The surface this binder covers on its target, a tail fiber domain-containing protein from Enterobacter, runs along a long helix and takes in neighbouring short helices, strands and loops. The binder is a helical miniprotein of 67 residues.

Target sequence: MPFRKIAFAAVPLLLSTYTWADAGSLCCPFSDERLKENIKPLDRSLENILKLKGVSYTWKENKTADVGLIAQDVEKVYPELVKTKDDVKQVDYQKLVAPLIEAVREQQEQINALKADVAKCALKK

Starting binder: RTRQRQQLRQQLERIQRLQQLLQLLQQMLSQTSSSSERRQILRAISRVSSQIRELIRTAREILKAMD

The predicted pose of the binder on its target:
């Protein structure tokens, strides 16, 4: 902090970008339990994630090819990940990581159950 | 019967490899900062997850037929 006075005086724009909280948020958003309330497990994440169809498309404005999700489809499943600005919808793709982590765990459980049932069938012989 | 057991084992091996790929794609998604790469990874995750679920479904049909 020895150059704190220089940062305050020289660059107002850099003041808004050099805070310790902002440096943390470039790679490491705040996620401490003490900052959260009403914590609940995600439910039916595998089912919900499978409703989101990855698509390829062409942007109308510049005819550029791309891949992604359709915001209206995401809104039906995860409305909290969709923002509407000037009647146009945006998807917060970064927040899909949490339901994907849970969906992978749920799918592994289904695989483990299948393995157990297969093992029982092999033992009957 | 023996063919069904071999088919089921092959399905399980494929399922396990695809699940490992899915876990890798999940790790890549959490580490990428590019919105273009993020969208590509999400599409791949969706395809692999759908493939795993379909393989599980057909494996259970084979298992029911053996019982």
């Amino acid at each position: 902090m020895p150059f704190r006075k220089i940062a305050f005086a020289a660059v107002p724009l850099l003041l808004s970008t050099y805070t310790w909280a902002d440096a943390g948020s470039l790679c490491c958003p705040f996620s401490d339990e003490r900052l959260k309330e009403n914590i609940k497990p995600l439910d039916r994440s595998l089912e919900n994630i499978l409703k989101l169809k990855g698509v390829s498309y062409t942007w109308k404005e510049n005819k550029t090819a791309d891949v992604g999700l359709i915001a209206q489809d995401v809104e039906k499943v995860y409305p909290e990940l969709v923002k509407t600005k000037d009647d146009v919808k945006q998807v917060d793709y970064q927040k899909l990581v949490a339901p994907l982590i849970e969906a992978v765990r749920e799918q592994q459980e289904q695989i483990n159950a299948l393995k157990a049932d297969v093992a029982k069938c092999a033992l009957k012989k | 019967r023996t063919r069904q057991r071999q088919q089921l084992r092959q399905q399980l091996e494929r399922i396990q490899r695809l699940q490992q790929l899915l876990q890798l794609l999940q790790q890549m998604l959490s580490q990428t900062s590019s919105s273009s790469e993020r969208r590509q990874i999400l599409r791949a995750i969706s395809r692999v997850s759908s493939q795993i679920r379909e393989l599980i479904r057909t494996a259970r049909e084979i298992l029911k037929a053996m019982d």

All structures and effects here come from computed predictions, and none is measured. Each design is a mutation of the parent, meaning the best binder so far.

The starting binder has no reliable placement on the target, so no contacts can be assigned to Gln16 in its first helix. True or false: with Q16E, the binder is predicted to bind less well than the parent.

Result: False; predicted binding is about the same. The placement remains uncertain, so no contacts explain the outcome. The parent stays.

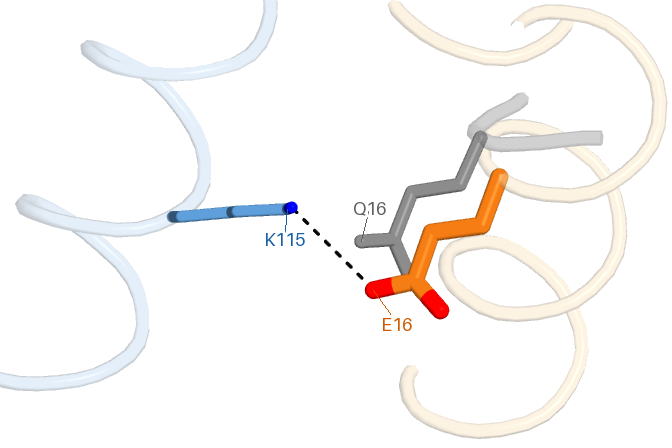
Q16E near target Lys115, with the old side chain in gray, the new one in orange and target residues in blue. Each close-up shows one of several predicted models, with close polar atoms joined by dashes; only those that persist from model to model count as bonds in the text.

The binder's Gln19, a turn further along, likewise has no dependable contacts. Is Q19L a help, a hindrance, or neither?

Result: A hindrance, by prediction. The binder still has no settled position, which leaves the reason unknown, and Gln19 is kept.

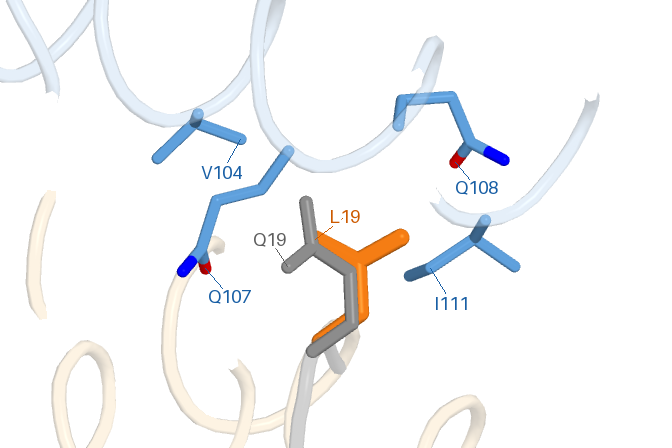
Q19L with target Val104, Gln107, Gln108 and Ile111.

Ser49 sits in the binder's second helix, also without known partners. True or false: S49I would cost the binder some of its predicted binding.

Result: False; the predicted gain is large. The binder now takes a defined position, with its Ile49 against target Leu50 and its backbone there hydrogen bonded to target Gln107. Replacing a small polar side chain with a larger hydrophobic one probably supplies an anchor. This design becomes the parent.

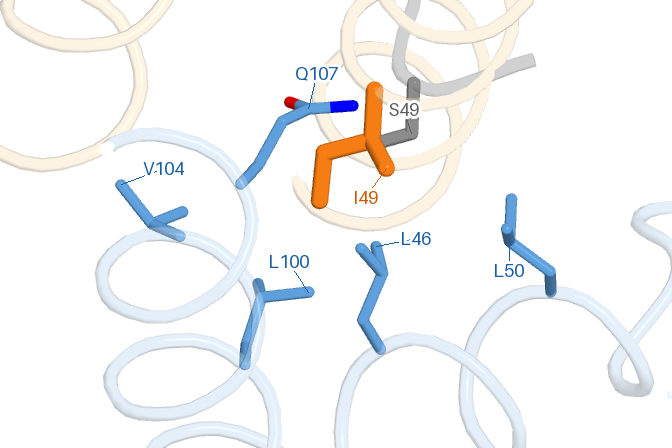
S49I with target Leu46, Leu50, Leu100, Val104 and Gln107.

Leu12, in the binder's first helix, rests against target Leu114 and Val118. What would you expect from L12I?

Result: Expect weaker binding. Isoleucine keeps the contact with Leu114 but loses Val118. It branches closer to the backbone than leucine does, which may fit less well in this parent. Leu12 stays.

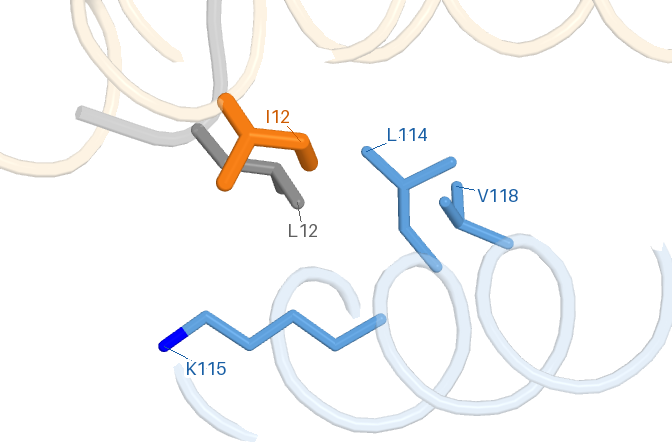
L12I with target Leu114, Lys115 and Val118.

The binder's Ile52, in the second helix, lies against Gln107 and Ile111 of the target's long helix. Is the I52N design predicted to bind more strongly than the parent, or more weakly?

Result: More weakly, in the prediction. Asparagine touches and hydrogen bonds to Gln107 but gives up Ile111. Elsewhere, binder Gln19 gains a hydrogen bond to the backbone of target Val104, while binder Arg5 loses one to the backbone of target Cys121. Binder Ile56 and Met66 also come away from target Leu114 and Cys121, respectively. The new polar contacts apparently cannot make up for the lost packing, and the mutation is dropped.

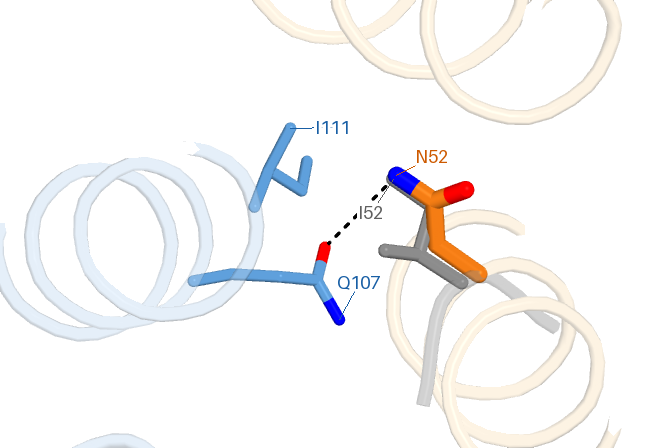
I52N with target Gln107 and Ile111.

Arg43, earlier in the binder's second helix, leans on Val67 in a target strand. Does predicted binding rise after R43V?

Result: Yes, it rises by a large margin. Valine settles against target Gly68. Glycine has no side chain, so a compact hydrophobic residue can approach its backbone closely, which probably suits this spot better than a long, charged arginine. The parent now carries S49I+R43V.

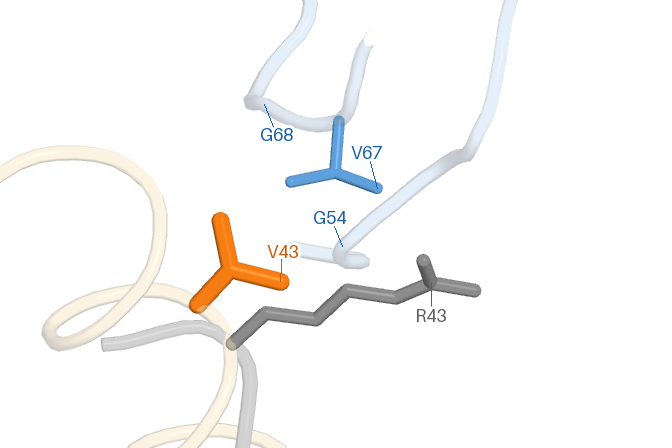
R43V with target Gly54, Val67 and Gly68.

Gln26, in the binder's first helix, only grazes target Val104. True or false: with Q26I, the binder is predicted to bind less well than the parent.

Result: True; modelled binding is weaker. Isoleucine does pack against Val104, so the contacts do not explain the loss. An added hydrophobic contact is no guarantee of improvement, and Gln26 stays.

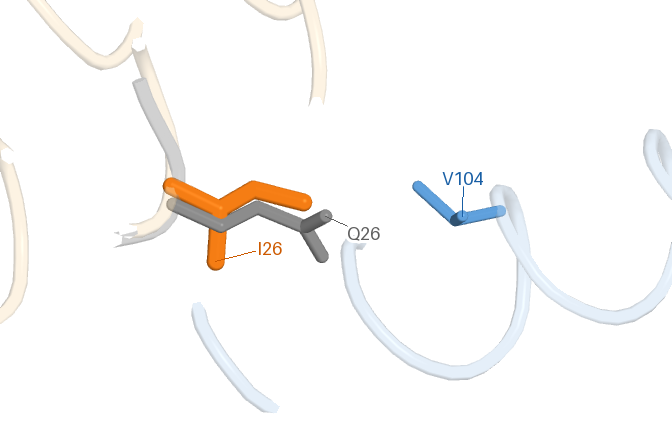
Q26I beside target Val104.

The binder's Leu8 meets Val118, toward the far end of the target's long helix. What is your verdict on L8E: a help, a hindrance, or neither?

Result: A predicted hindrance. Glutamate still reaches Val118, but valine offers nothing to balance its charge, a likely source of the penalty. Binder Gln40 also loses its contact with target Val67. The parent keeps Leu8.

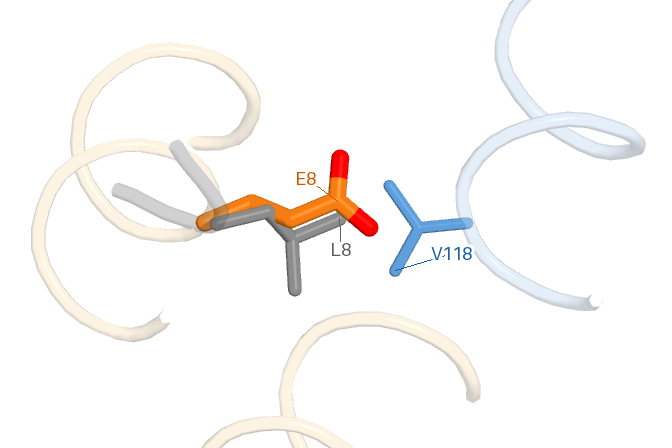
L8E beside target Val118.

Arg53, in the binder's second helix, lies across target Leu50. True or false: R53M would cost the binder some of its predicted binding.

Result: False; predicted binding is retained. Methionine touches target Leu46, Leu50, Gln107 and Gln110, yet this wider reach brings no clear benefit. The hydrocarbon stem of arginine may already provide the packing that matters. The parent is unchanged.

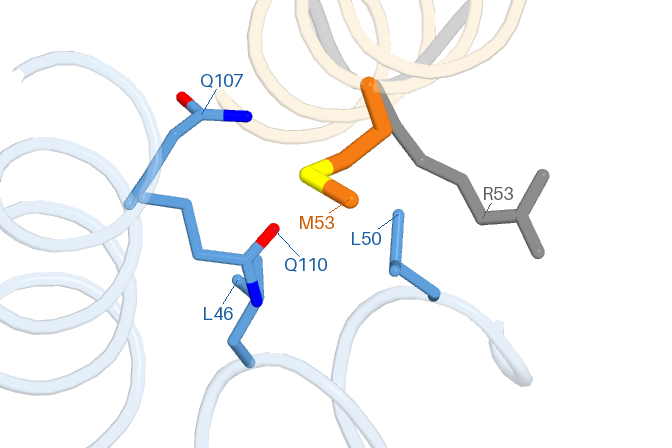
R53M with target Leu46, Leu50, Gln107 and Gln110.

Near the start of the binder's first helix, Arg5 brushes target Cys121, Ala122 and Lys124. What would you expect from R5M?

Result: Expect roughly unchanged binding. Methionine sits more firmly against Cys121 and Ala122, but this is the edge of the interface, where extra packing may count for little. Arg5 remains.

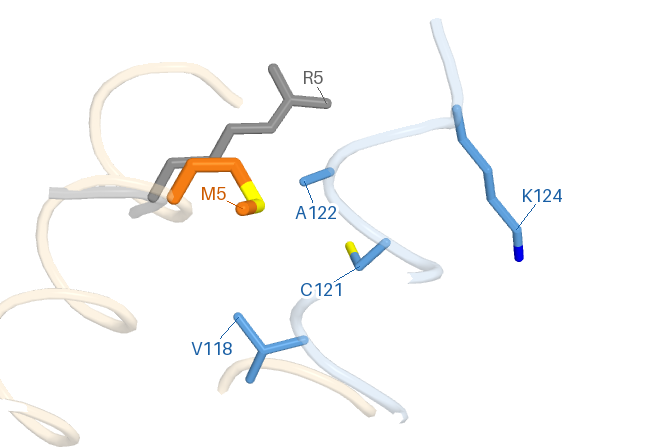
R5M with target Val118, Cys121, Ala122 and Lys124.

Return to the binder's Ile52, which still packs against target Gln107 and Ile111. Which better describes the I52D design: a stronger predicted binder than the parent, or a weaker one?

Result: A weaker one, as modelled. Aspartate makes only faint contact with either residue. Together with the asparagine design, this suggests that the position needs hydrophobic bulk that short polar side chains cannot supply, charged or not. Ile52 is kept.

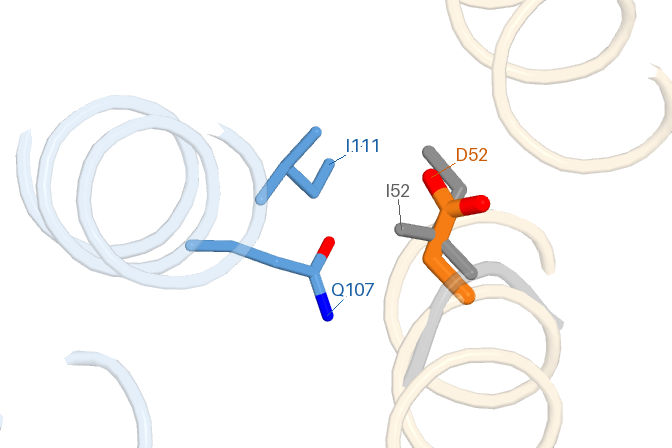
I52D with target Gln107 and Ile111.

Leu22, in the binder's first helix, covers target Val104. Does predicted binding rise after L22H?

Result: No, it falls. Histidine keeps the contact with Val104, but its polar ring is probably a poorer match for a purely hydrocarbon partner. The mutation is not kept.

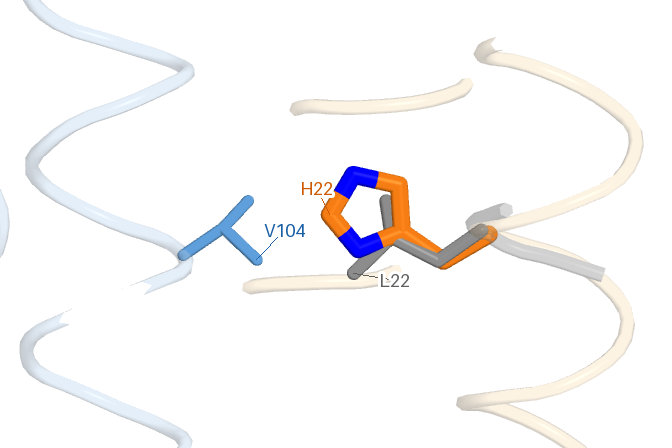
L22H beside target Val104.

The binder's Ser46 lies in the second helix between Val43 and Ile49, and just skims the target's Ile49 and Leu52. True or false: with S46I, the binder is predicted to bind less well than the parent.

Result: False; it is predicted to bind better. Isoleucine packs against target Ile49, Leu52 and Leu69, apparently filling a hydrophobic hollow that serine leaves mostly empty. The parent now carries S49I+R43V+S46I.

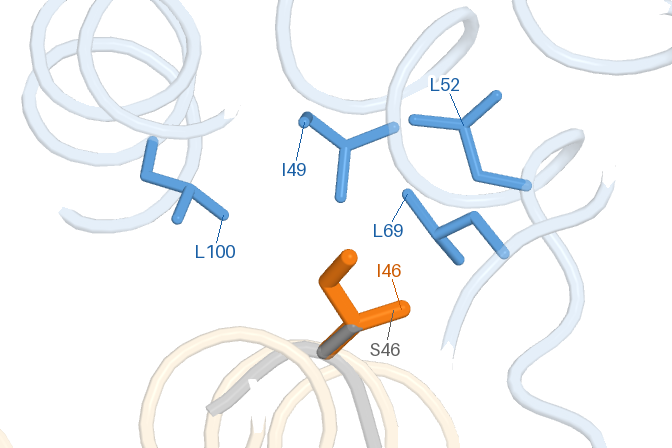
S46I with target Ile49, Leu52, Leu69 and Leu100.

In this parent, binder Leu12 still contacts target Leu114 and Val118. Is L12I a help, a hindrance, or neither in this setting?

Result: Neither, by prediction. Isoleucine again keeps Leu114 and loses Val118, but this time it also touches target Lys115. That contact, or the firmer anchoring of the second helix, may offset the earlier penalty. A mutation's effect can depend on the rest of the binder. Leu12 stays.

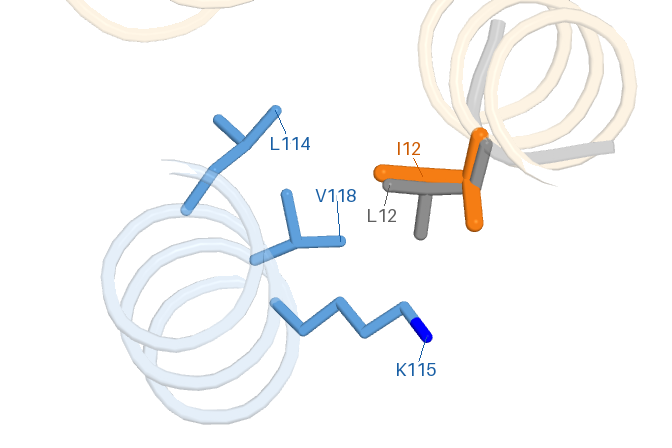
L12I with target Leu114, Lys115 and Val118.

Leu42, in the binder's second helix, rests on target Tyr93. True or false: L42A would cost the binder some of its predicted binding.

Result: False; modelled binding holds about level. Alanine only lightly touches target Tyr93, Leu96 and Leu100. However, binder Gln26, Leu29 and Arg38 gain contacts with target Val104, Val97 and Tyr93, respectively, which may compensate for the smaller side chain. The parent keeps Leu42.

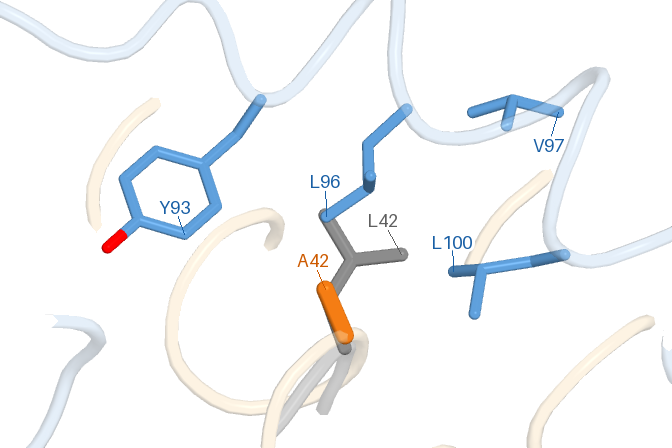
L42A with target Tyr93, Leu96, Val97 and Leu100.

Consider again the binder's Leu22, set against target Val104. What would you expect from L22F?

Result: Expect about the same binding. Phenylalanine maintains the Val104 contact. Since a nonpolar ring is tolerated, the earlier loss with histidine more likely reflects polarity than size. With no gain, Leu22 stays.

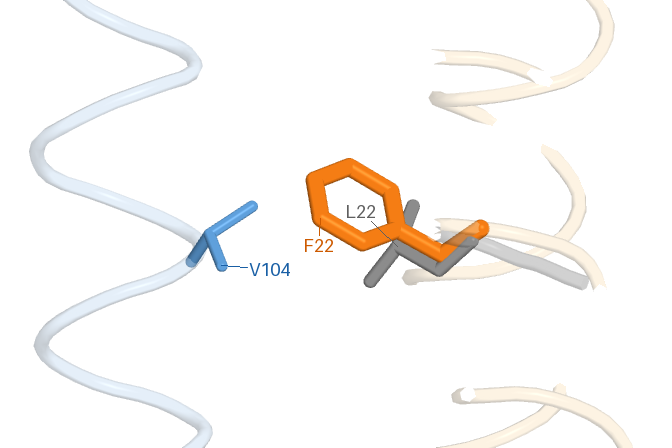
L22F beside target Val104.

The binder's Gln19 now hydrogen bonds to target Gln108 and lies against target Ile111. Is the Q19M design predicted to be stronger than the parent, or weaker?

Result: Neither; predicted binding is about equal. Methionine gives up the hydrogen bond and packs against both residues, perhaps an even trade. Leucine fared worse here, but in a binder with no settled position, so the two are hard to compare. Gln19 remains.

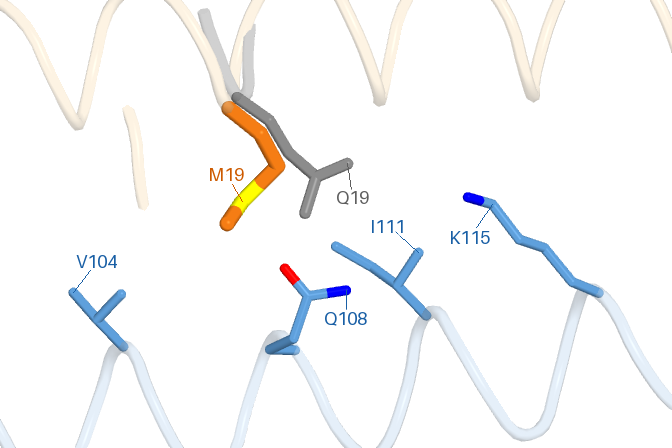
Q19M with target Val104, Gln108, Ile111 and Lys115.

Arg60, late in the binder's second helix, lies along target Leu114 and forms a salt bridge with target Asp117. Does predicted binding rise after R60T?

Result: No, it stays about flat. Threonine loses the salt bridge and scarcely reaches Leu114. Salt bridges exposed to water often contribute little, which may be the case here. The parent is unchanged.

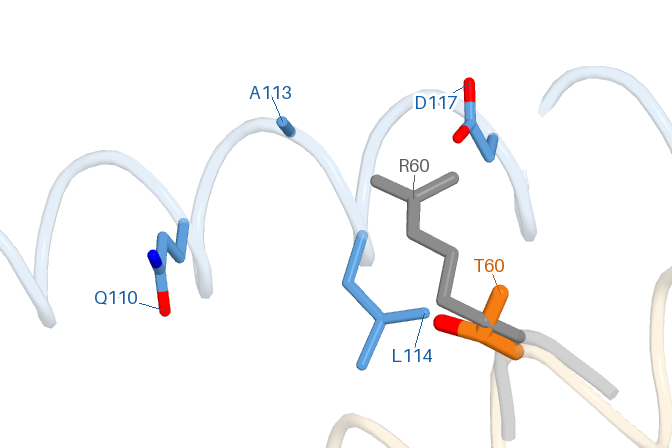
R60T with target Gln110, Ala113, Leu114 and Asp117.

The same Arg60, with its contacts to target Leu114 and Asp117, can also be exchanged for a hydrophobic residue. True or false: with R60I, the binder is predicted to bind less well than the parent.

Result: False; it is predicted to bind about as well. Like threonine, isoleucine only grazes Leu114 and cannot pair with Asp117. Both outcomes suggest that this position bears little of the load. Arg60 stays.

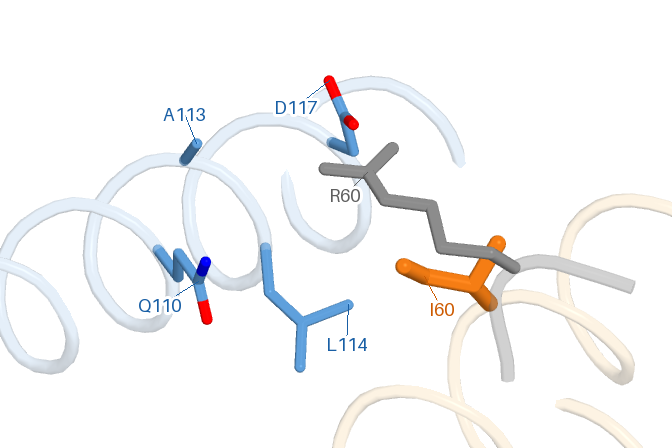
R60I with target Gln110, Ala113, Leu114 and Asp117.

The best design overall is S49I+R43V+S46I. It has a confidently modelled interface and is predicted to bind far better than the starting binder.

Final binder: RTRQRQQLRQQLERIQRLQQLLQLLQQMLSQTSSSSERRQILVAIIRVISQIRELIRTAREILKAMD

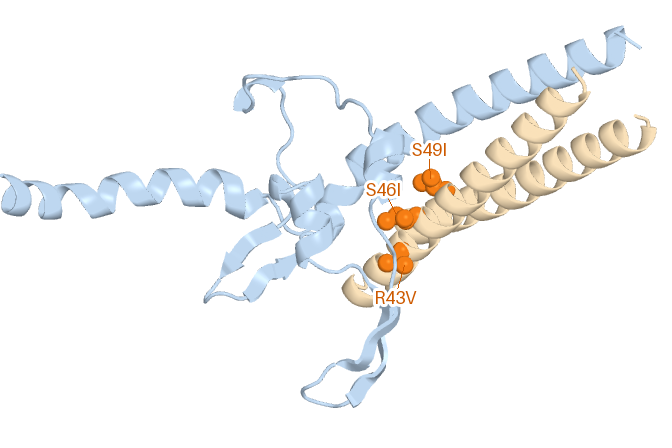
The whole final complex, with the target in pale blue, the binder in pale orange and the side chains that differ from the start as orange spheres.

For this target, the predictions favor a continuous hydrophobic stripe on the binder's second helix. Position 43 does best with a compact valine against target Gly68 and Leu69. Position 46 suits isoleucine among target Ile49, Leu52 and Leu69, as does position 49 against target Leu50 and Val104. Binder Ile52 extends the stripe onto target Gln107 and Ile111.

The binder's first helix supports this with nonpolar side chains along the target's long helix: Leu8 on Val118, Leu12 on Leu114 and Val118, and leucine or phenylalanine at 22 on Val104. Binder positions 5, 19, 42, 53 and 60 accept at least one alternative with little predicted change, even when a hydrogen bond or salt bridge is lost.

The predictions argue against polar or charged replacements at binder positions 8, 22 and 52, and against adding hydrophobic residues indiscriminately, as Q26I shows. They favor placing that bulk where the second helix meets the target's patch around Ile49, Leu50, Leu52, Gly68 and Leu69.